User: The target is a DUF952 domain-containing protein from Anaerolineae, possibly just one domain of it.

Target sequence: MNIYHIVTAGTWREALEYGTYNADTLKNEGFIHCCTLTQIAGVKEMWFKGISDLLQLEIDPQLLSSDLKYEDSHQTGELFPHIYGPLNLDAVIKVTVCE

Starting nanobody: EVQLLESGGGLVQPGGSLRLSCAASGRTFSVMSMGWFRQAPGKGREFVATIDRFGDDTYYGDSVKGRFTISRDNSKNTAYLQMNSLRAEDTAVYYCAAVAYHRTPDSVTVLPLYWGQGTQVTVSS

How does the nanobody sit?

Advisor: Numbering sequentially along each chain, binder CDR1 residues T28, V31 and M32 cover target W12, L16 and L89, while CDR2 residues R53 and F54 meet target I93. CDR3 reaches target R13, E17, L55 and E99, and the binder's N-terminal backbone hydrogen-bonds to target E17. These structures and all outcomes come from computation, with no assay behind them.

User: Each step mutates the reference, the best binder so far. Binder R53 hydrogen-bonds to the target's V92 backbone and, like F54, rests on target I93. What is the verdict on R53I with F54L: tighter, looser or the same?

Advisor: Much looser, by prediction, with no reliable pose. Isoleucine cannot make arginine's hydrogen bond and leucine lacks the ring, so either could be responsible.

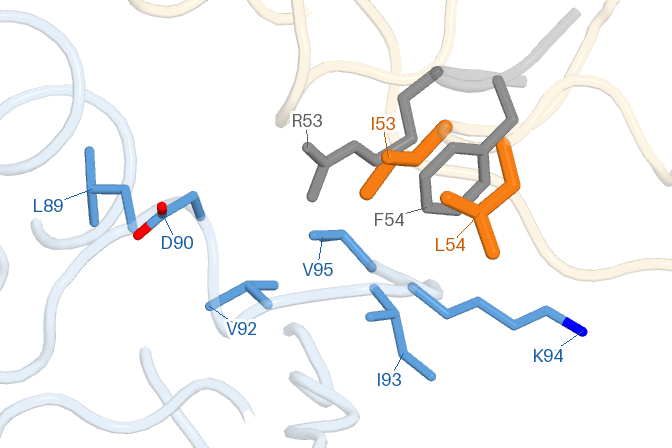
R53I and F54L near target V92 and I93, with old side chains gray, new ones orange and target residues blue. These views use one predicted model apiece and draw its polar contacts as dashes; a bond that most other predictions lack is treated as absent in the text.

User: Binder F54 touches target I93, and H102 packs against and hydrogen-bonds to target E99. Should I expect F54R with H102L to boost binding?

Advisor: No, expect a steep decline. The model cannot place this variant confidently. Putting charge against a hydrophobic residue and removing a polar partner from an acid may both hurt.

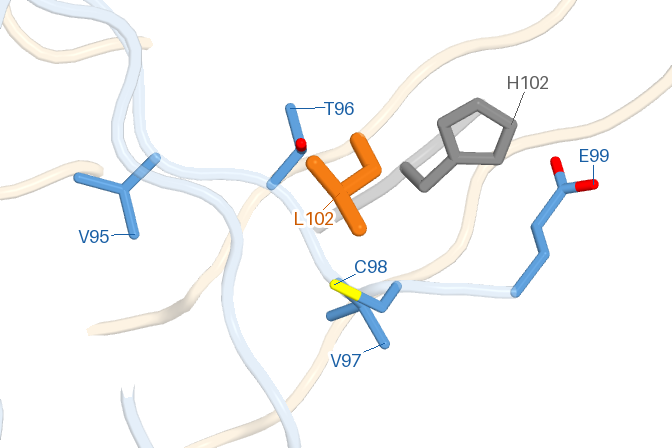
H102L laid onto the earlier design's pose, near target V97 and E99.

User: Does R53K alone, at the contact with target V92 and I93, make a better binder?

Advisor: No, a far worse one is predicted, without a dependable pose. Positive charge seems insufficient here, and arginine's broader hydrogen-bonding group may help settle this design.

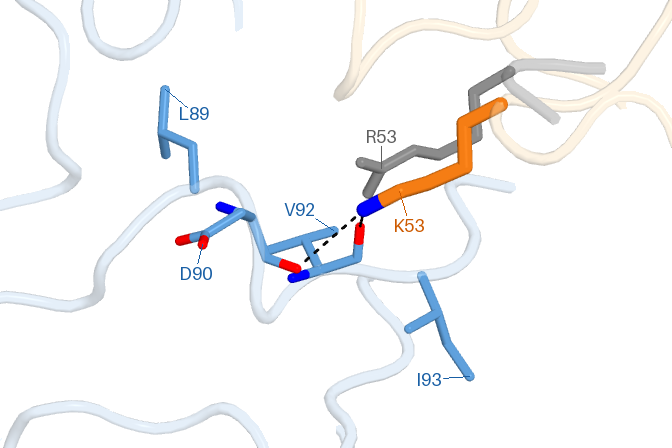
R53K beside target V92 and I93.

User: Binder Y114 lies against target R13 and E17, hydrogen-bonding to E17 and the R13 backbone. Your verdict on Y114N?

Advisor: Predicted binding is much looser, and the docking becomes uncertain. Asparagine can hydrogen-bond but probably covers too little of this helix.

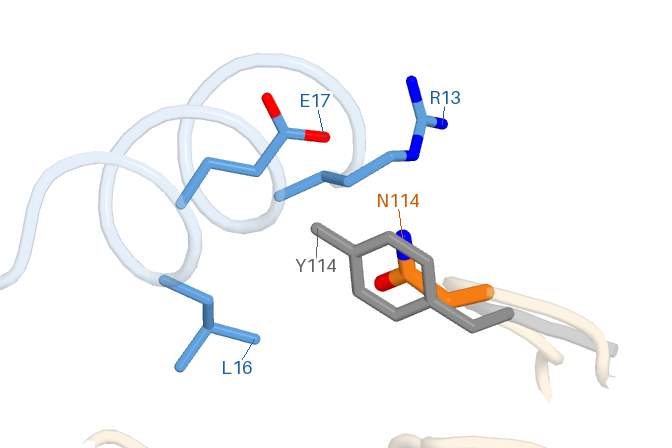
Y114N beside target R13, L16 and E17.

User: Binder L113 also leans on target R13. Should I expect a boost from L113F?

Advisor: No, a large drop is predicted. No trustworthy pose emerges, though a rigid ring might crowd the spot leucine fills.

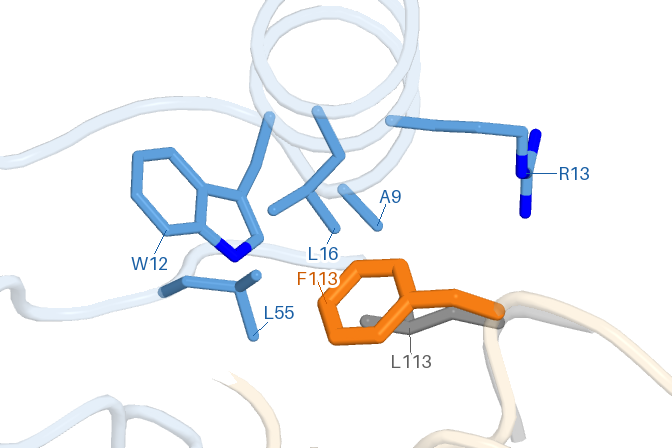
L113F near target W12, R13 and L16.

User: Binder F54 contacts target I93, L113 contacts target R13, and L111 grazes target A9, D53, L55 and V97. Do F54K, L111F and L113E improve the binder?

Advisor: No, it is predicted to be far worse, with no settled placement. Glutamate could in principle pair with target R13, but two hydrophobic contacts become charged at once. The starting design remains the reference.

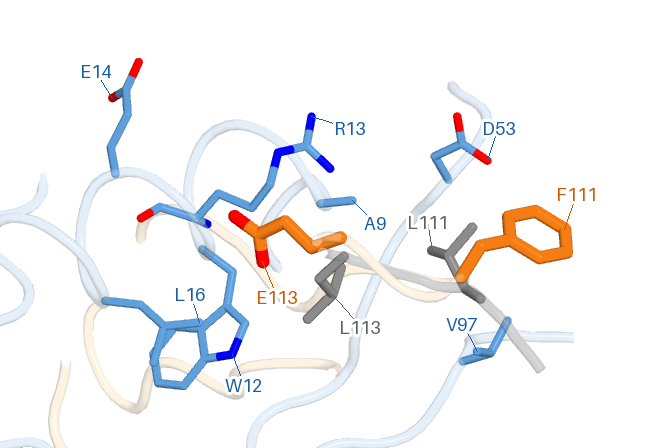
L111F and L113E laid onto the earlier design's pose, near target A9, R13 and V97.

User: Binder T28 touches target L16 and hydrogen-bonds to its backbone, R103 has no steady contact, and T109 brushes target V97. Tighter, looser or the same with T28S, R103K and T109I?

Advisor: Tighter in the prediction, so all three carry forward. S28 keeps threonine's contacts, K103 stays unengaged, and I109 packs against target V97. Binder R27 also gains contact with target Y18, and R53 a hydrogen bond to the target's D90 backbone. The added packing may help, but no mutation is isolated.

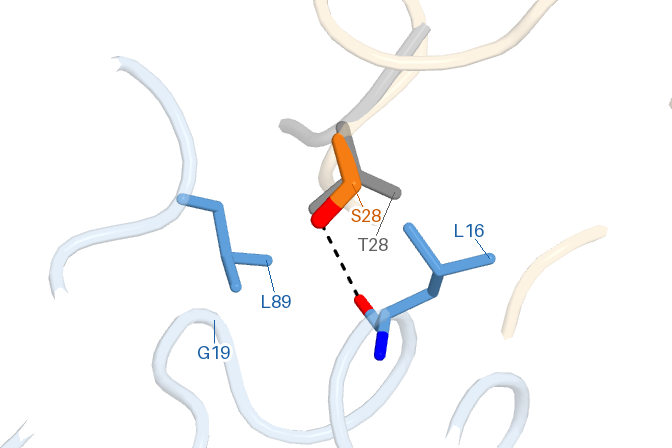
T28S near target L16, G19 and L89.

User: Binder S28 holds target L16, I109 meets target V97, and Y114 binds target R13 and E17. Should I expect S28N, I109L and Y114L to boost binding?

Advisor: No, expect a sharp decline, as the predicted pose is unreliable. Losing the ring at 114 is a plausible cause, though the other mutations may contribute.

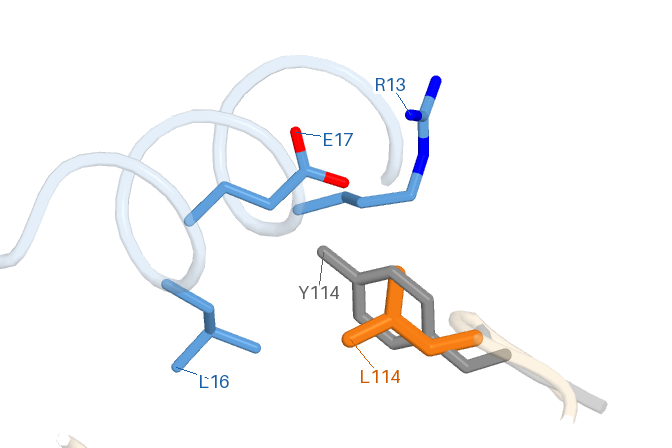
Y114L beside target R13, L16 and E17.

User: Binder A100 sits against target L55, Y101 skims target V95, T96 and V97, and L113 touches target R13. Do A100F, Y101F and L113Y make a better binder?

Advisor: No, a much worse one is predicted, with no convincing pose. Rings at 100 and 113 may be too bulky, which fits the L113F result.

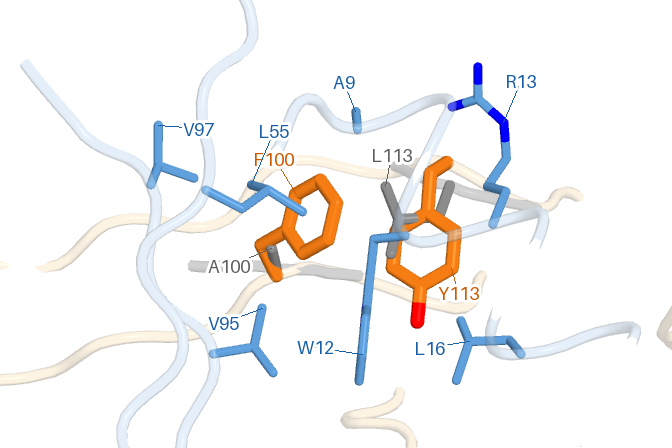
L113Y and A100F laid onto the earlier design's pose, near target R13 and L55.

User: Binder R53 now hydrogen-bonds to the backbone of target D90 and V92 while touching I93. What is your verdict on R53E?

Advisor: Far looser by prediction, and not confidently docked. Glutamate cannot donate hydrogen bonds to backbone carbonyls, and target D90 may repel it.

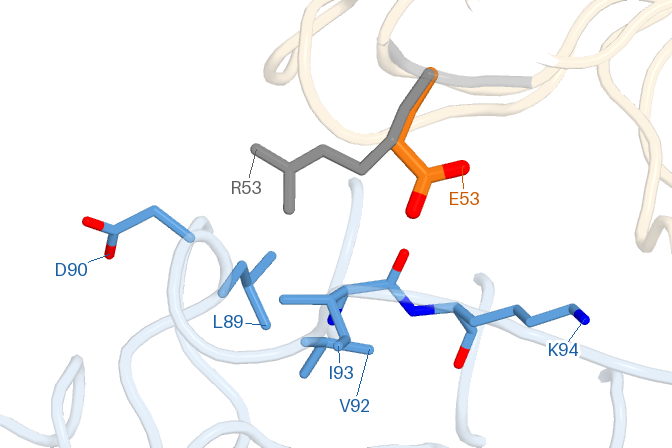
R53E laid onto the earlier design's pose, near target D90, V92 and I93.

User: Should I expect a boost from Y114K, where tyrosine binds target R13 and E17?

Advisor: No, a large decline is predicted, with the pose left unresolved. Lysine might complement target E17, but it lacks a flat face and brings positive charge near target R13.

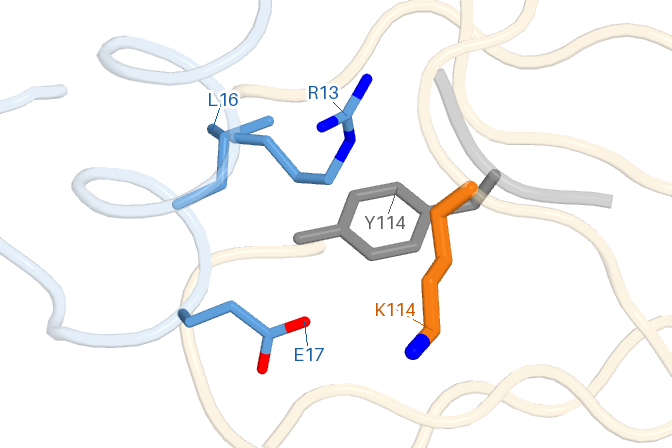
Y114K beside target R13, L16 and E17.

User: Binder I109 packs against target V97. Does reverting it with I109T make a better binder?

Advisor: No, it is predicted to be about the same, so the reference keeps I109. Threonine only grazes target V97, which suggests that this packing alone does not explain the earlier gain.

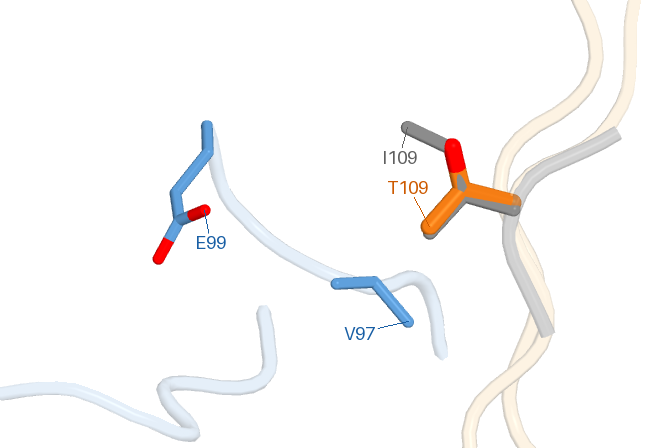
I109T near target V97 and E99.

User: In this reference, binder Y114 still engages target R13 and E17. Is Y114N tighter, looser or the same here?

Advisor: Much looser again in the prediction, with no credible pose. The accumulated mutations apparently cannot compensate for losing the ring.

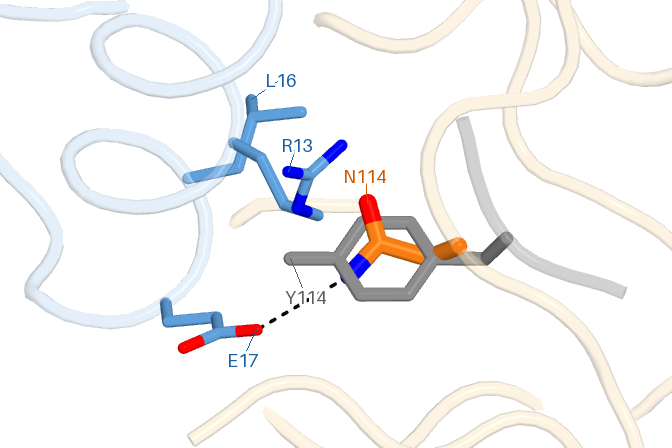
Y114N near target R13, L16 and E17.

User: Binder H102 now only brushes target T96 and V97, while I109 rests on target V97. Should I expect H102R with I109L to boost binding?

Advisor: Yes, a large boost is predicted, and this becomes the reference. R102 lies along target T96, V97 and E99 and hydrogen-bonds to the V97 backbone, while L109 keeps the V97 contact. Arginine's reach and its charge near target E99 are a likely explanation, although neither mutation is tested alone.

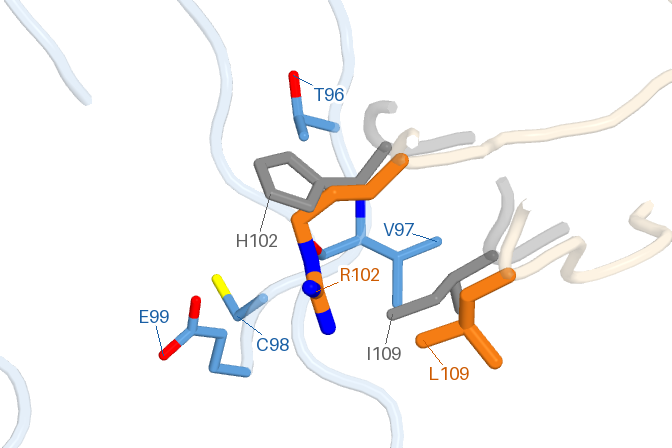
H102R and I109L near target T96, V97 and E99.

User: Binder Y114 packs against and hydrogen-bonds to target R13 and E17. Does Y114F make a better binder?

Advisor: Yes, by prediction it does, and it joins the reference. F114 loses the hydrogen bonds but packs against target L16 as well as R13 and E17. Given the asparagine and lysine results, the aromatic ring seems to be what matters, and the hydroxyl looks dispensable.

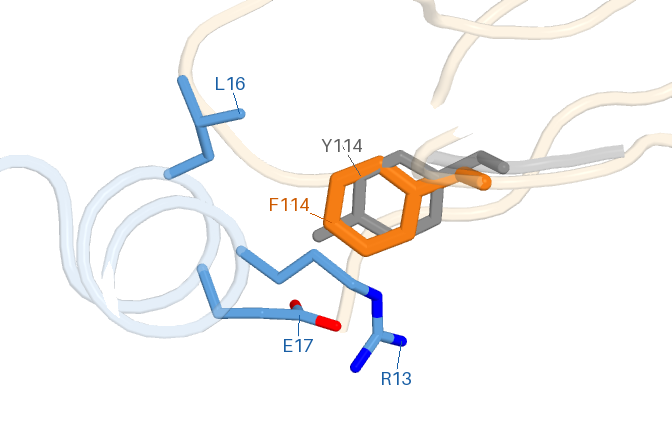
Y114F beside target R13, L16 and E17.

User: Binder S28 hydrogen-bonds to target L16, R53 engages target V92 and I93, and R102 spans target T96, V97 and E99. Your verdict on S28D, R53K and R102N?

Advisor: Much looser, the model predicts. D28 loses the hydrogen bond and just skims target L16, G19 and L89. N102 keeps target T96 and V97 but loses E99. Binder R27 and V31 let go of target Y18 and L16 respectively, and binder Y101 loses a backbone hydrogen bond to target V97.

K53 preserves arginine's contacts, so lysine can fit in this background. The losses around 28 and 102 look more telling, but the blame cannot be separated.

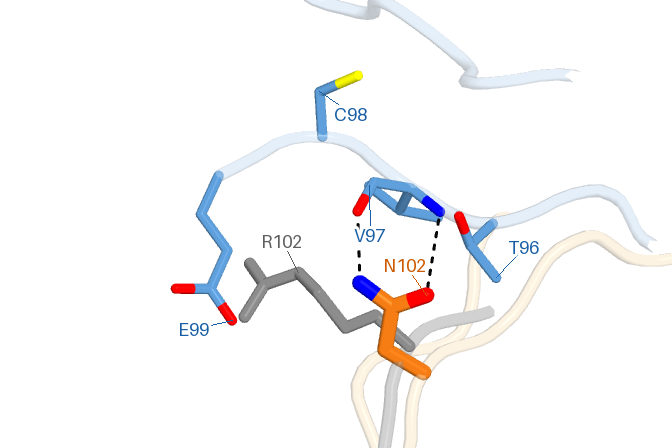
R102N near target T96, V97 and E99.

User: Binder V31 nestles against target W12, L16 and L89, and R102 lies along target T96, V97 and E99. Should I expect a boost from V31I with R102P?

Advisor: No, expect a large decline in predicted binding. I31 adds contact with target D90, but P102 only grazes target T96. Binder L109 loses target V97, while Y101 gains a backbone hydrogen bond to target V95 and K103 reaches target E99. Proline probably reshapes CDR3, costing more than the new contacts return.

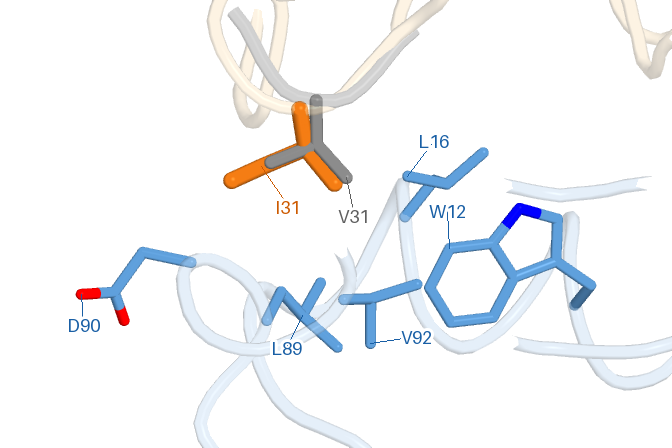
V31I near target W12, L16, L89 and D90.

User: Binder A100 touches target L55, and F114 covers target R13, L16 and E17. Do A100D and F114E make a better binder?

Advisor: No, a far worse one is predicted, with no reliable placement. Both put negative charge against hydrophobic surface, and target E17 may also repel E114.

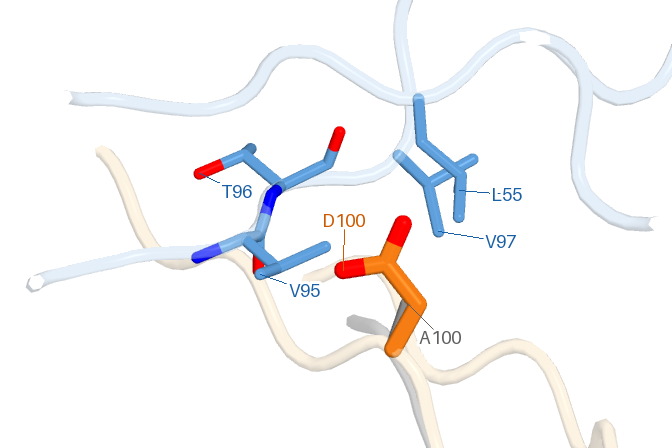
A100D laid onto the earlier design's pose, near target L55, V95 and V97.

User: Which design comes out best, and what does this target want?

Advisor: The best carries T28S, H102R, R103K, T109L and Y114F. It has a confidently modelled interface and is predicted to bind far better than the starting design.

Final sequence: EVQLLESGGGLVQPGGSLRLSCAASGRSFSVMSMGWFRQAPGKGREFVATIDRFGDDTYYGDSVKGRFTISRDNSKNTAYLQMNSLRAEDTAVYYCAAVAYRKTPDSVLVLPLFWGQGTQVTVSS

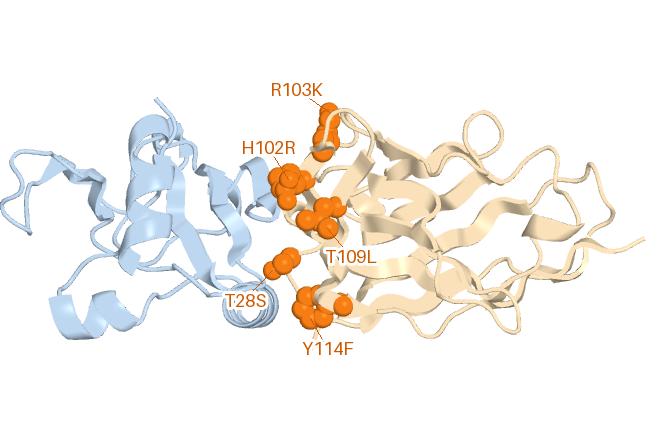
The final complex, with the target pale blue, the binder pale orange and the mutated side chains as orange spheres.

On the target helix bearing R13, L16 and E17, the predictions favor an aromatic ring at binder 114, preferably phenylalanine, with leucine at 113. They favor a small hydroxyl residue at binder 28 for the target's L16 backbone, beside hydrophobic V31 and M32.

Around target V92 and I93, they favor keeping binder R53 and F54. Along target T96, V97 and E99, they favor long, positive R102, with L109 nearby and small A100 against target L55.

They disfavor nonaromatic residues at binder 114, rings at 113 and replacing R53. With less certainty, since these appear only in combinations, they also argue against bulk or charge at 100, charge at 54, aspartate at 28 and proline at 102.